# Binder mutations against a RusA family crossover junction endodeoxyribonuclease

The target is a RusA family crossover junction endodeoxyribonuclease from Solobacterium; the sequence used may be one domain of it.

Target sequence: MIITIPGEPKGKGRPRFTKRGFTYTPKDTADYEKKVRFCTQESLPIGYEPTETALKAQILAYFPIPKSFSKQKQRDAIACKLLPTVKPDSDNIAKIILDSLNGLAFLDDKQVTELYVYKAYDDNPRVVVRLSEASKESHQ

Starting binder, 73 residues: DLIKRLAKELFKEFLKEHPSLKLEDFNYRKQDFPDFTIAEFAPDPKKSITEKYHVVYVFDLDDKLIEYKINKQ

Predicted complex (target, then binder):
């Protein structure tokens, strides 16, 4: 199963503090969760029923290449020689993606026994998620 | 790169159903994992494209296509 979520990668949000001490829950995080669920539902086959099988998840998070990068840094970013060291963190990306898939692509994210998260730069910011059976044997 | 060539051949077959789109309107990307490779075509943000498709191809370690997904934005 392959799910593509267009747009800049987001992570699971927490309440944030302003310089004036107010807290808020980021609305863009909540909107991103809705987008992930929408993209997931569009990726499901008609009549799809999630199972309880052990799953492998690969999450490719493509970040926008900053326009402030030199030409060489932009080429290095495209070539994966320069990787994004910015927020959101890999664990927060995984959390927002997997939480959004609950009850849609799988019954419970505890089924994900192998998780790969890759942050990279790309000209087209997006998240690509692949789900596959974790115990898919090579021949025994 | 064999995967790039295979993915381009598959994507050219897809494009036959979309005559307003050209291969040059899309950027190619490949990511390797221990047990498969993901190859993608995504719209070039610098191009004016009437239909925005993200196409993903998955190849196993024997360079066989095992999964694909076509997404319209």
């Amino acid at each position: 199963m392959i799910i593509t979520i267009p747009g800049e990668p987001k992570g699971k949000g927490r309440p944030r503090f302003t310089k004036r001490g107010f807290t808020y829950t980021p609305k863009d995080t909540a909107d991103y969760e809705k987008k992930v669920r929408f993209c997931t539902q569009e990726s499901l086959p008609i009549g799809y029923e999630p199972t309880e099988t052990a799953l492998k998840a690969q999450i490719l998070a493509y970040f926008p290449i900053p326009k402030s990068f030199s030409k060489q840094k932009q080429r290095d970013a495209i070539a994966c020689k320069l990787l994004p060291t910015v927020k959101p963190d890999s664990d927060n990306i995984a959390k927002i993606i997997l939480d959004s898939l609950n009850g849609l692509a799988f019954l419970d994210d505890k089924q994900v026994t192998e998780l790969y998260v890759y942050k990279a730069y790309d000209d087209n910011p997006r998240v690509v998620v692949r789900l596959s059976e974790a115990s898919k044997e090579s021949h025994q | 790169d064999l995967i790039k060539r295979l993915a381009k051949e598959l994507f050219k077959e897809f494009l036959k159903e979309h005559p307003s789109l050209k291969l040059e309107d899309f950027n190619y990307r490949k990511q390797d994992f221990p047990d498969f490779t993901i190859a993608e075509f995504a719209p070039d943000p610098k191009k004016s494209i009437t239909e925005k498709y993200h196409v993903v191809y998955v190849f196993d370690l024997d360079d066989k296509l095992i999964e694909y997904k076509i997404n319209k934005q």

No measured binding data enter this document: the structures and the outcomes alike are computed predictions.

## Glu67 to Ala, Lys69 to Arg and Asn71 to Pro

Together, Glu67 to Ala, Lys69 to Arg and Asn71 to Pro left the binder's predicted hold on the target much looser than that of the parent, here the starting design. All three residues lie on the binder's fourth strand. In the parent, Glu67 formed a salt bridge with the target's Arg130 and its side chain hydrogen-bonded to the backbone of the target's Met1. Lys69 lay against the target's Ile2 and Ser43, and Asn71 hydrogen-bonded to the target's Thr4. The variant's placement was too uncertain for its new contacts to be read. Loss of the negative charge at 67 may have contributed, but the step could not separate the three mutations. The parent was retained.

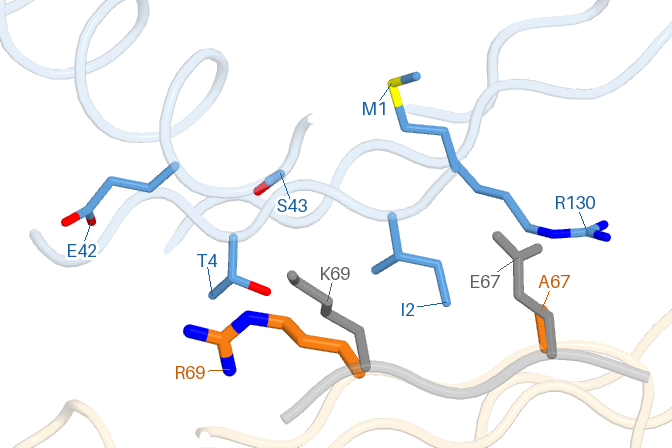
Lys69 to Arg and Glu67 to Ala, laid onto the parent's pose, with the old side chains in gray, the new ones in orange and target residues including Met1, Ile2, Ser43 and Arg130 in blue. Each close-up shows one of several predicted models, with close polar atoms joined by dashes; a bond that most other predictions lack is treated as absent in the text.

## Gln31 to Lys

Bottom line on Gln31 to Lys: improved predicted binding, by a plain margin. Residue 31 is on the binder's first strand. The parent's Gln31 rested against the target's Leu60, whereas Lys31 packed on the target's Tyr118. One likely reason is that lysine's longer chain could reach the aromatic residue. The mutation was carried forward, and the Lys31 design became the parent.

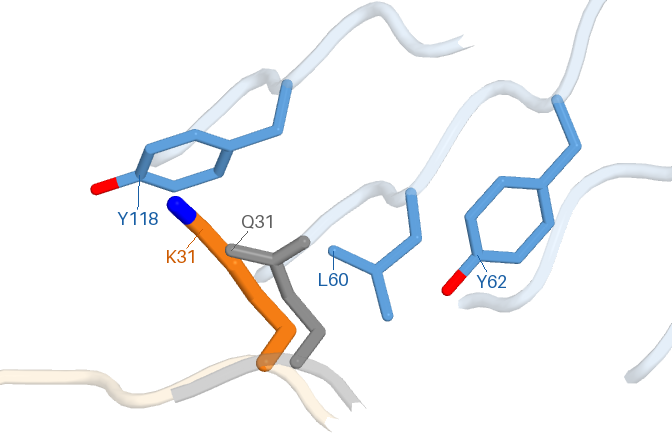
Gln31 to Lys, with the target's Leu60, Tyr62 and Tyr118.

## Lys31 to Ala, Pro45 to Lys and Lys69 to Glu

The variant with Lys31 to Ala, Pro45 to Lys and Lys69 to Glu, modelled in complex with the target, was seemingly a much weaker binder than the parent. Ala31 exchanged the contact with the target's Tyr118 for one with Leu60. In a binder loop, Pro45 had packed on the target's Asp123; Lys45 made only marginal contact there. Glu69 kept the target's Ile2 but lost Ser43. Elsewhere, the binder's Ile38 and Glu40 lost packing on the target's Leu60 and Tyr62, although Arg29 no longer sat close to the like-charged Arg126. The shorter side chain at 31 probably cost some contact, but no single mutation could be blamed. None was kept.

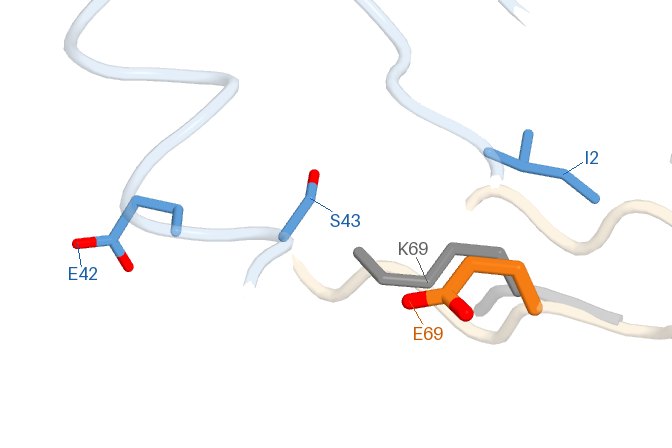
Lys69 to Glu, with the target's Ile2, Glu42 and Ser43.

## Ala42 to Met, Pro45 to Glu and Lys69 to Arg

Ala42 to Met, Pro45 to Glu and Lys69 to Arg left the predicted hold on the target much looser than the parent's. Some contacts grew: Met42, on the second strand, reached the target's Arg126 as well as Asn124, and the Arg69 side chain hydrogen-bonded to the backbone of the target's Glu42 and Ser43. Glu45, however, had no lasting contact, and the whole binder shifted. Arg29 gained a salt bridge with the target's Asp123 but lost its packing on Tyr62 and its hydrogen bond to the backbone of Tyr121. The added bulk at 42 may have helped displace the binder, though the combination leaves this open. The parent stood.

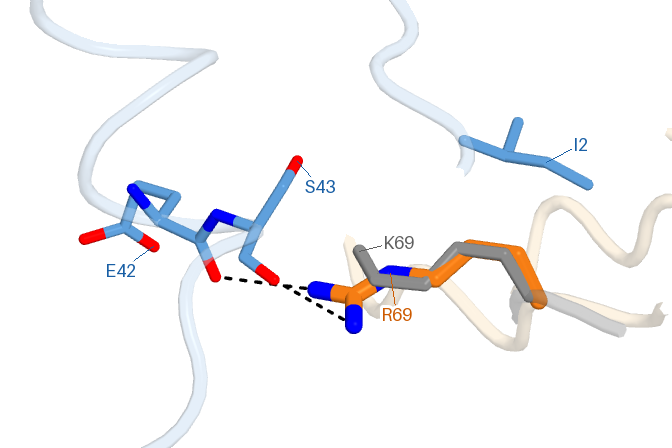
Lys69 to Arg, with the target's Ile2, Glu42 and Ser43.

## Phe33 to Tyr

Bottom line on Phe33 to Tyr: much poorer predicted binding. Phe33, on the binder's first strand, packed on the target's Gln58, Leu60 and Tyr116. With tyrosine there, the model settled on no dependable placement. The mutation keeps an aromatic ring and adds a hydroxyl, so the added polar group was probably unwelcome at this packed position. Phe33 was retained.

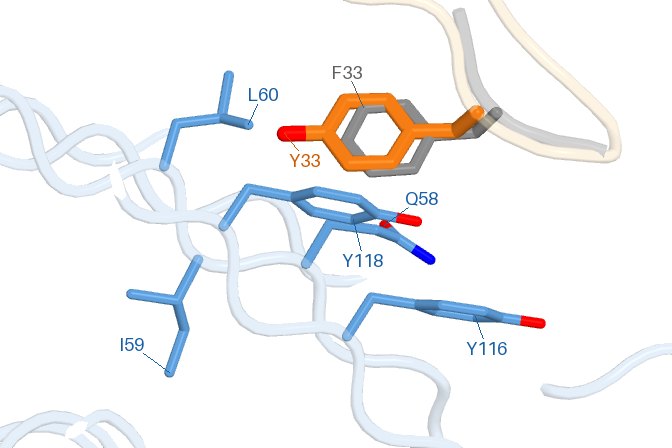
Phe33 to Tyr, laid onto the parent's pose, with target residues including Gln58, Leu60 and Tyr116.

## Glu67 to Ile

The Glu67 to Ile variant, modelled in complex with the target, was seemingly a much weaker binder than the parent. Here the position was tested alone. Isoleucine could supply neither the salt bridge to the target's Arg130 nor the side-chain hydrogen bond to the backbone of Met1, and the variant's pose could not be trusted. The lost charge is the likeliest reason. The mutation was dropped.

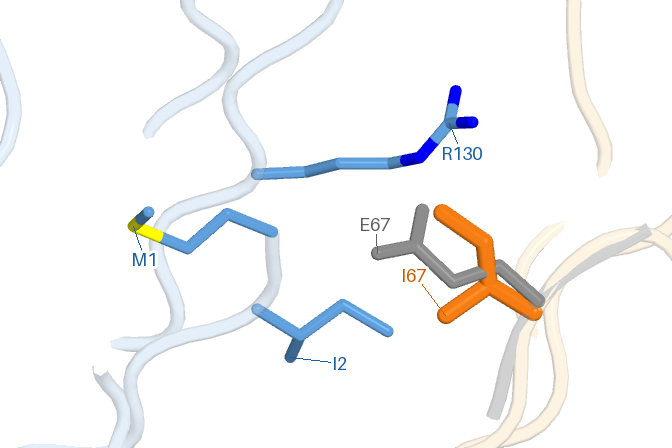
Glu67 to Ile, laid onto the parent's pose, with the target's Met1, Ile2 and Arg130.

## Asp35 to Asn

Asp35 to Asn left the predicted hold on the target much looser than the parent's. From a binder loop, Asp35 formed a salt bridge with the target's Lys56; Asn35 made only a glancing contact with that lysine. Asparagine is close to aspartate in size but uncharged, so the missing charge probably mattered. The binder's Arg29 also moved out of the close range of the target's Arg126, a relief that evidently did not compensate. Asp35 stayed.

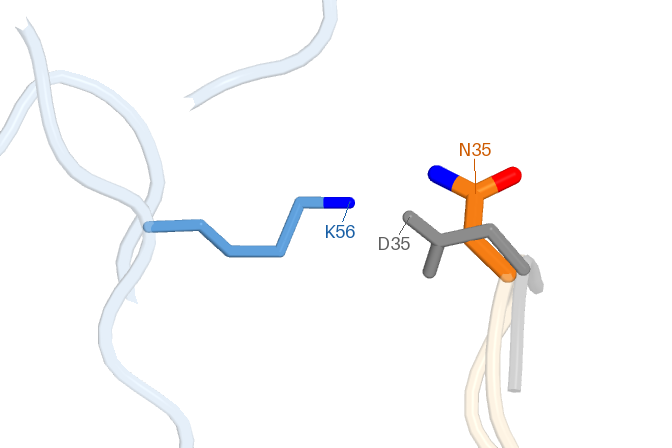
Asp35 to Asn, with the target's Lys56.

## Glu40 to Tyr

Bottom line on Glu40 to Tyr: much poorer predicted binding. Glu40, on the second strand, formed a salt bridge with the target's Arg126 and both hydrogen-bonded to and packed on Tyr62. Tyr40 hydrogen-bonded to Arg126 and packed on it and on Val128, but lost Tyr62. Arg29 also lost its packing on Tyr62, and Asn71 its hydrogen bond to the target's Thr4. A neutral side chain was probably a poor substitute for a negative one beside Arg126. The parent was unchanged.

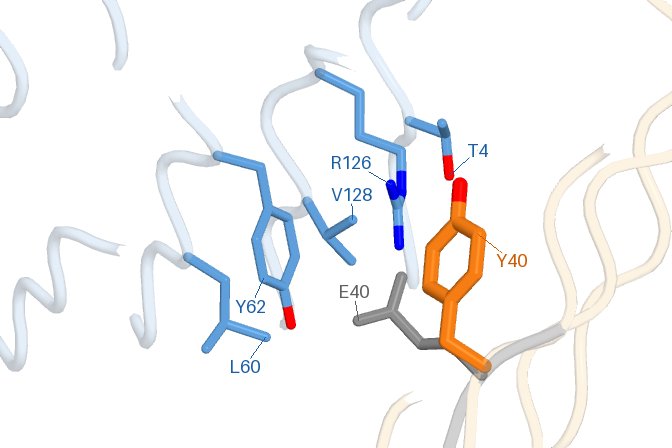
Glu40 to Tyr, with target residues including Tyr62, Arg126 and Val128.

## Arg29 to Ile

The Arg29 to Ile variant, modelled in complex with the target, was seemingly a much weaker binder than the parent. Arg29, on the first strand, formed a salt bridge with the target's Asp122, packed on Tyr62 and hydrogen-bonded through its side chain to the backbone of Tyr121. It also lay near the like-charged Arg126. Isoleucine removed that repulsion but also the charge that paired with Asp122, probably the greater loss. No reliable pose emerged, and Arg29 was kept.

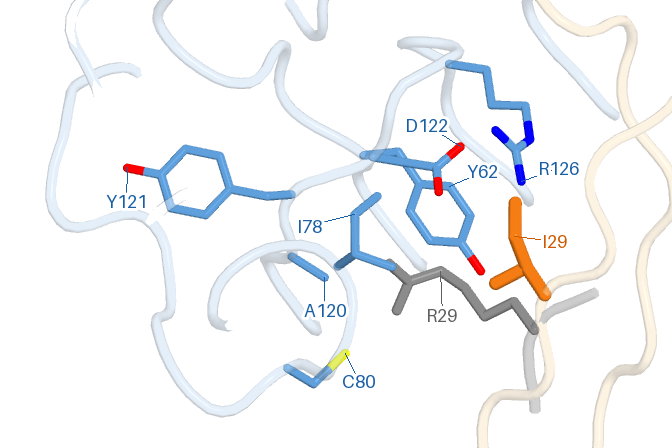
Arg29 to Ile, with target residues including Tyr62, Tyr121, Asp122 and Arg126.

## Phe33 to Leu, Ala42 to Glu and Tyr68 to Arg

Phe33 to Leu, Ala42 to Glu and Tyr68 to Arg left the predicted hold on the target much looser than the parent's. Before the change, Phe33 packed on the target's Gln58, Leu60 and Tyr116, Ala42 touched Asn124, and Tyr68, on the fourth strand, had only slight contact with Ile2. The new contacts could not be established. Leucine lacks an aromatic ring, which may have mattered, but the three effects were not separated. None was adopted.

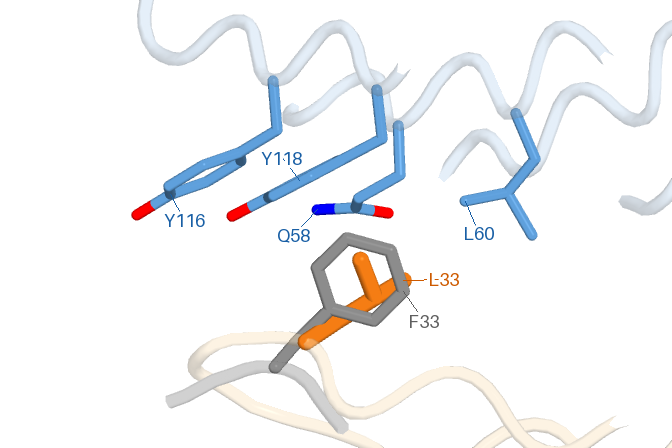
Phe33 to Leu, laid onto the parent's pose, with the target's Gln58, Leu60, Tyr116 and Tyr118.

## Glu40 to Lys

Bottom line on Glu40 to Lys: much poorer predicted binding. The mutation replaced the negative partner of the target's Arg126 with a positive side chain. Like charges repel, which probably explains much of the loss, and the model offered no firm placement. Glu40 remained in the parent.

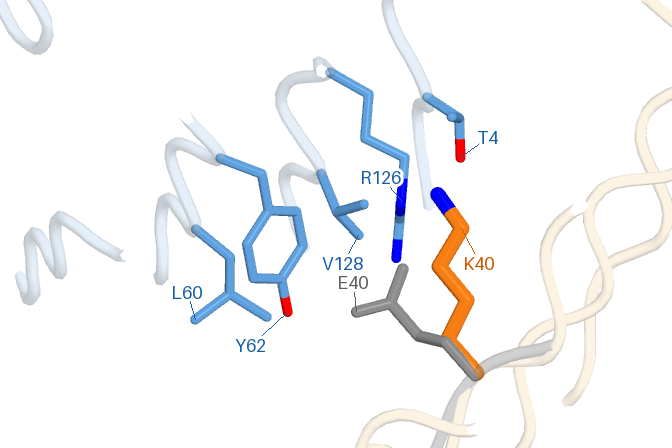
Glu40 to Lys, laid onto the parent's pose, with target residues including Tyr62, Arg126 and Val128.

## Pro45 to Asn, Glu67 to Val and Tyr68 to Ile

The variant with Pro45 to Asn, Glu67 to Val and Tyr68 to Ile, modelled in complex with the target, was seemingly a much weaker binder than the parent. Valine, like isoleucine, cannot form the salt bridge that Glu67 made with the target's Arg130, and this may account for part of the result. The contributions of Asn45 and Ile68 remained unknown, since the pose was unreliable. The parent was retained.

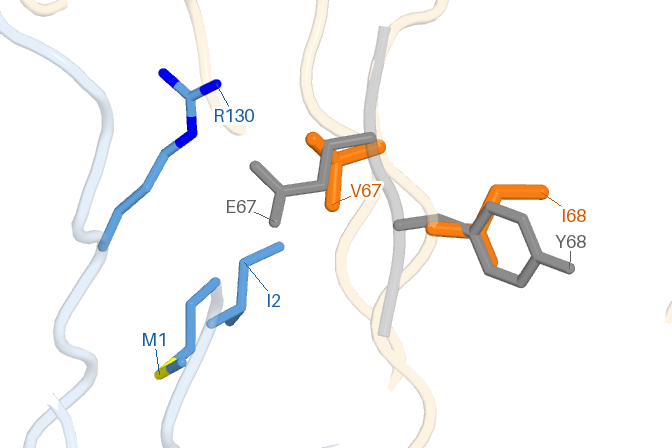
Glu67 to Val and Tyr68 to Ile, laid onto the parent's pose, with the target's Met1, Ile2 and Arg130.

## Phe33 to Lys

Phe33 to Lys left the predicted hold on the target much looser than the parent's. It put a flexible, charged side chain where an aromatic one had packed on the target's Gln58, Leu60 and Tyr116. The charge was probably ill suited to that packing, and no clear pose resulted. Phe33 was kept.

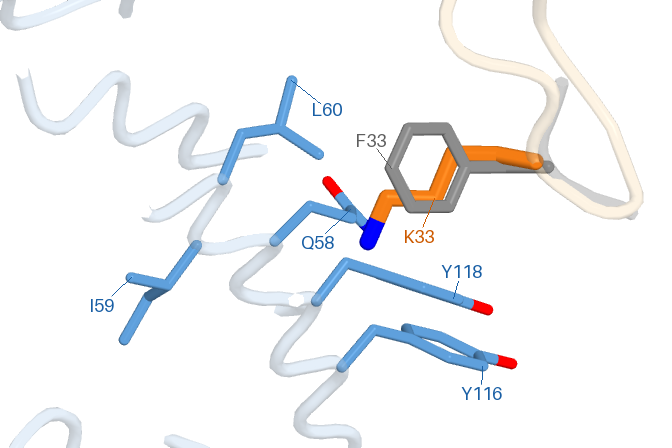
Phe33 to Lys, laid onto the parent's pose, with target residues including Gln58, Leu60 and Tyr116.

## Leu10 to Ala, Tyr68 to Trp and Asn71 to Gln

Bottom line on Leu10 to Ala, Tyr68 to Trp and Asn71 to Gln: much improved predicted binding. Residue 10, on the first helix, had no lasting target contact before or after, and residue 68 still only grazed the target's Ile2. The visible change was at 71: the Gln71 side chain hydrogen-bonded to the backbone of the target's Thr4 and to Ser43, and packed on Thr4. Nearby, the Lys69 side chain gained a hydrogen bond to the backbone of Ser43, and the binder's Gln73 packed on the target's Pro6; Glu67 lost its packing on Met1. Glutamine's extra length may have helped, but the credit could not be divided. All three mutations entered the new parent.

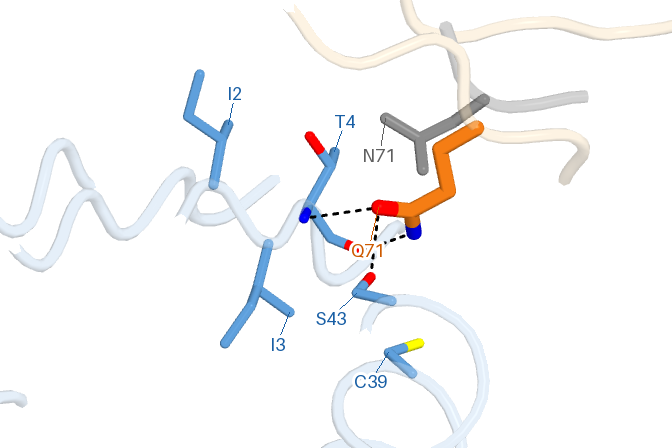
Asn71 to Gln, with target residues including Ile2, Thr4 and Ser43.

## Phe36 to Asn

The Phe36 to Asn variant, modelled in complex with the target, was seemingly a stronger binder than the parent, by a plain margin. On the second strand, Phe36 had packed on the target's Gln58 and Arg130; Asn36 instead hydrogen-bonded to Gln58. A polar side chain probably suited this polar neighbor better. Further contacts appeared: Arg29 hydrogen-bonded to the target's Tyr62, Pro34 packed on Tyr116, and Asp35 hydrogen-bonded to Ser135. The mutation was carried forward.

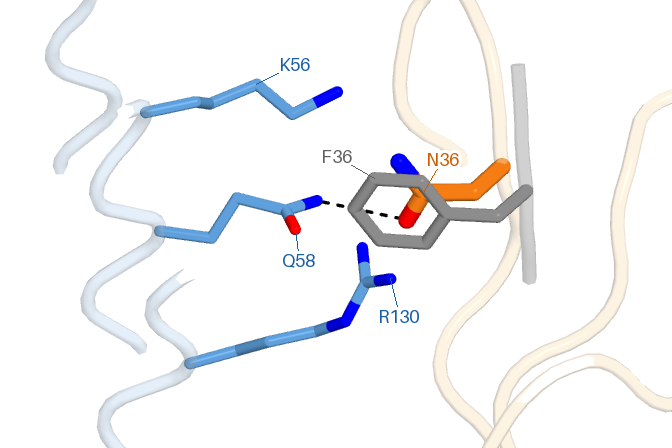
Phe36 to Asn, with the target's Lys56, Gln58 and Arg130.

## Phe33 to Lys, Ile38 to Val and Glu40 to Leu

Phe33 to Lys, Ile38 to Val and Glu40 to Leu left the predicted hold on the target much looser than the parent's. Ile38, on the second strand, had packed on the target's Gln58, Leu60 and Arg130. No trustworthy pose was obtained. Losing the aromatic residue at 33 and the negative charge at 40 probably both hurt, but the effect of the smaller Val38 was hidden by its companions. The parent stood.

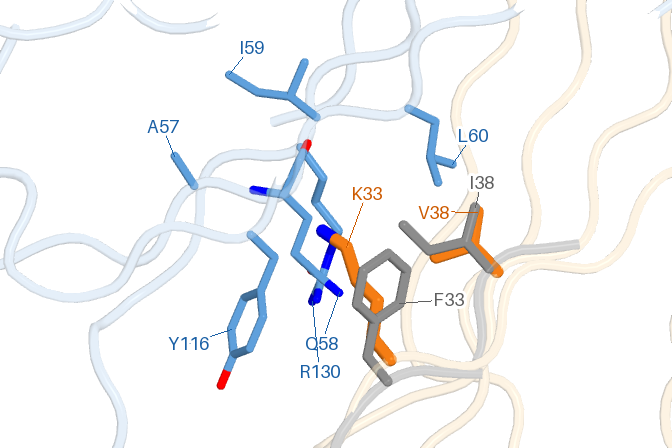
Phe33 to Lys and Ile38 to Val, laid onto the parent's pose, with target residues including Gln58, Leu60, Tyr116 and Arg130.

## Arg29 to Lys

Bottom line on Arg29 to Lys: predicted binding essentially unaffected. Lys29 kept the salt bridge with the target's Asp122 and the packing on Tyr62. Its side chain hydrogen-bonded to the backbone of Ile78 as well as Tyr121, while the hydrogen bond to Tyr62 was lost. The preserved positive charge probably explains the near-equivalence. With no gain, Arg29 stayed in the parent.

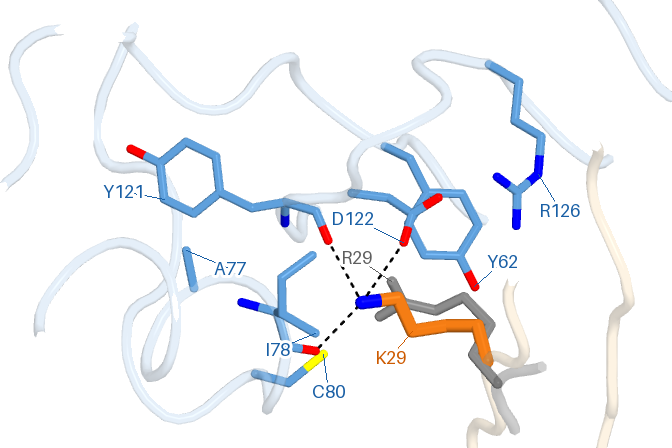
Arg29 to Lys, with target residues including Tyr62, Ile78, Tyr121 and Asp122.

## Phe33 to Gly

The Phe33 to Gly variant, modelled in complex with the target, was seemingly a much weaker binder than the parent. Glycine has no side chain to pack on the target's Gln58, Leu60 and Tyr116, a probable reason for the loss, and the pose was again unreliable. Phe33 was retained.

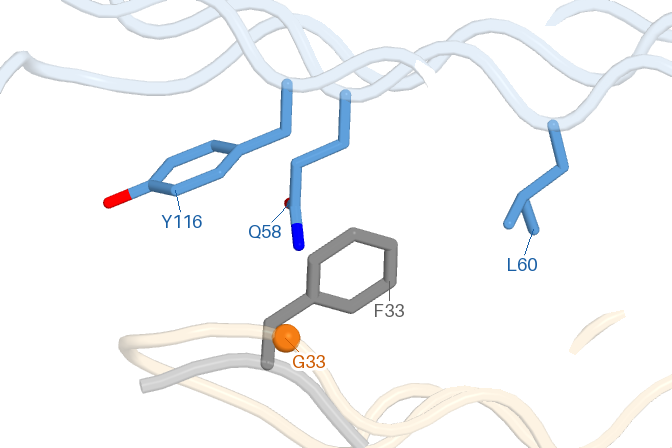
Phe33 to Gly, laid onto the parent's pose, with the target's Gln58, Leu60 and Tyr116.

## The overall best design

The best-predicted design was the parent left after the last step, carrying Leu10 to Ala, Gln31 to Lys, Phe36 to Asn, Tyr68 to Trp and Asn71 to Gln. Its predicted binding was much stronger than that of the starting design.

Final binder: DLIKRLAKEAFKEFLKEHPSLKLEDFNYRKKDFPDNTIAEFAPDPKKSITEKYHVVYVFDLDDKLIEWKIQKQ

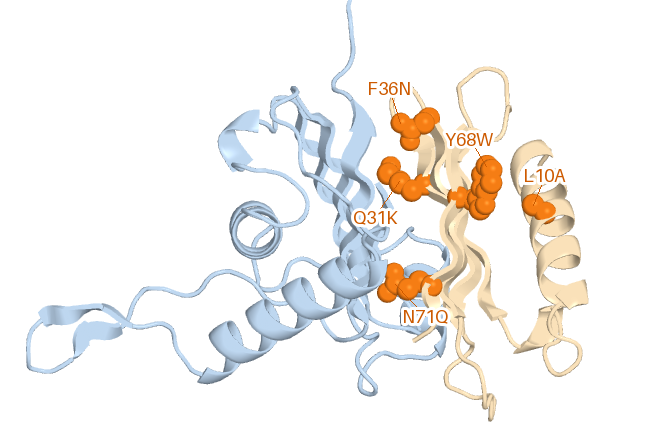
The whole final complex, with the target in pale blue, the binder in pale orange and the side chains that differ from the start as orange spheres.

## What this target wants from a binder

The predictions favor a set of charge pairs around a packed aromatic residue. Binder positions 35, 40 and 67 call for negative side chains, facing the target's Lys56, Arg126 and Arg130; neutral replacements at all three were predicted to be much worse, as was a positive one at 40. Position 29 calls for a positive side chain to meet Asp122, and arginine and lysine served about equally.

Position 33 favors phenylalanine against the target's Gln58, Leu60 and Tyr116. Tyrosine, lysine and glycine each failed there in the predictions; leucine was tried only in company. Position 36 favors asparagine beside Gln58, and position 31 favors lysine near Tyr118.

At position 71, glutamine looks promising for reaching Thr4 and Ser43, but it arrived with two other mutations. Positions 42, 45, 68 and 69 were changed only in combinations, so their own preferences remain open. Above all, the predictions advise against removing the charges that pair with the target, or putting polar or charged groups in place of Phe33.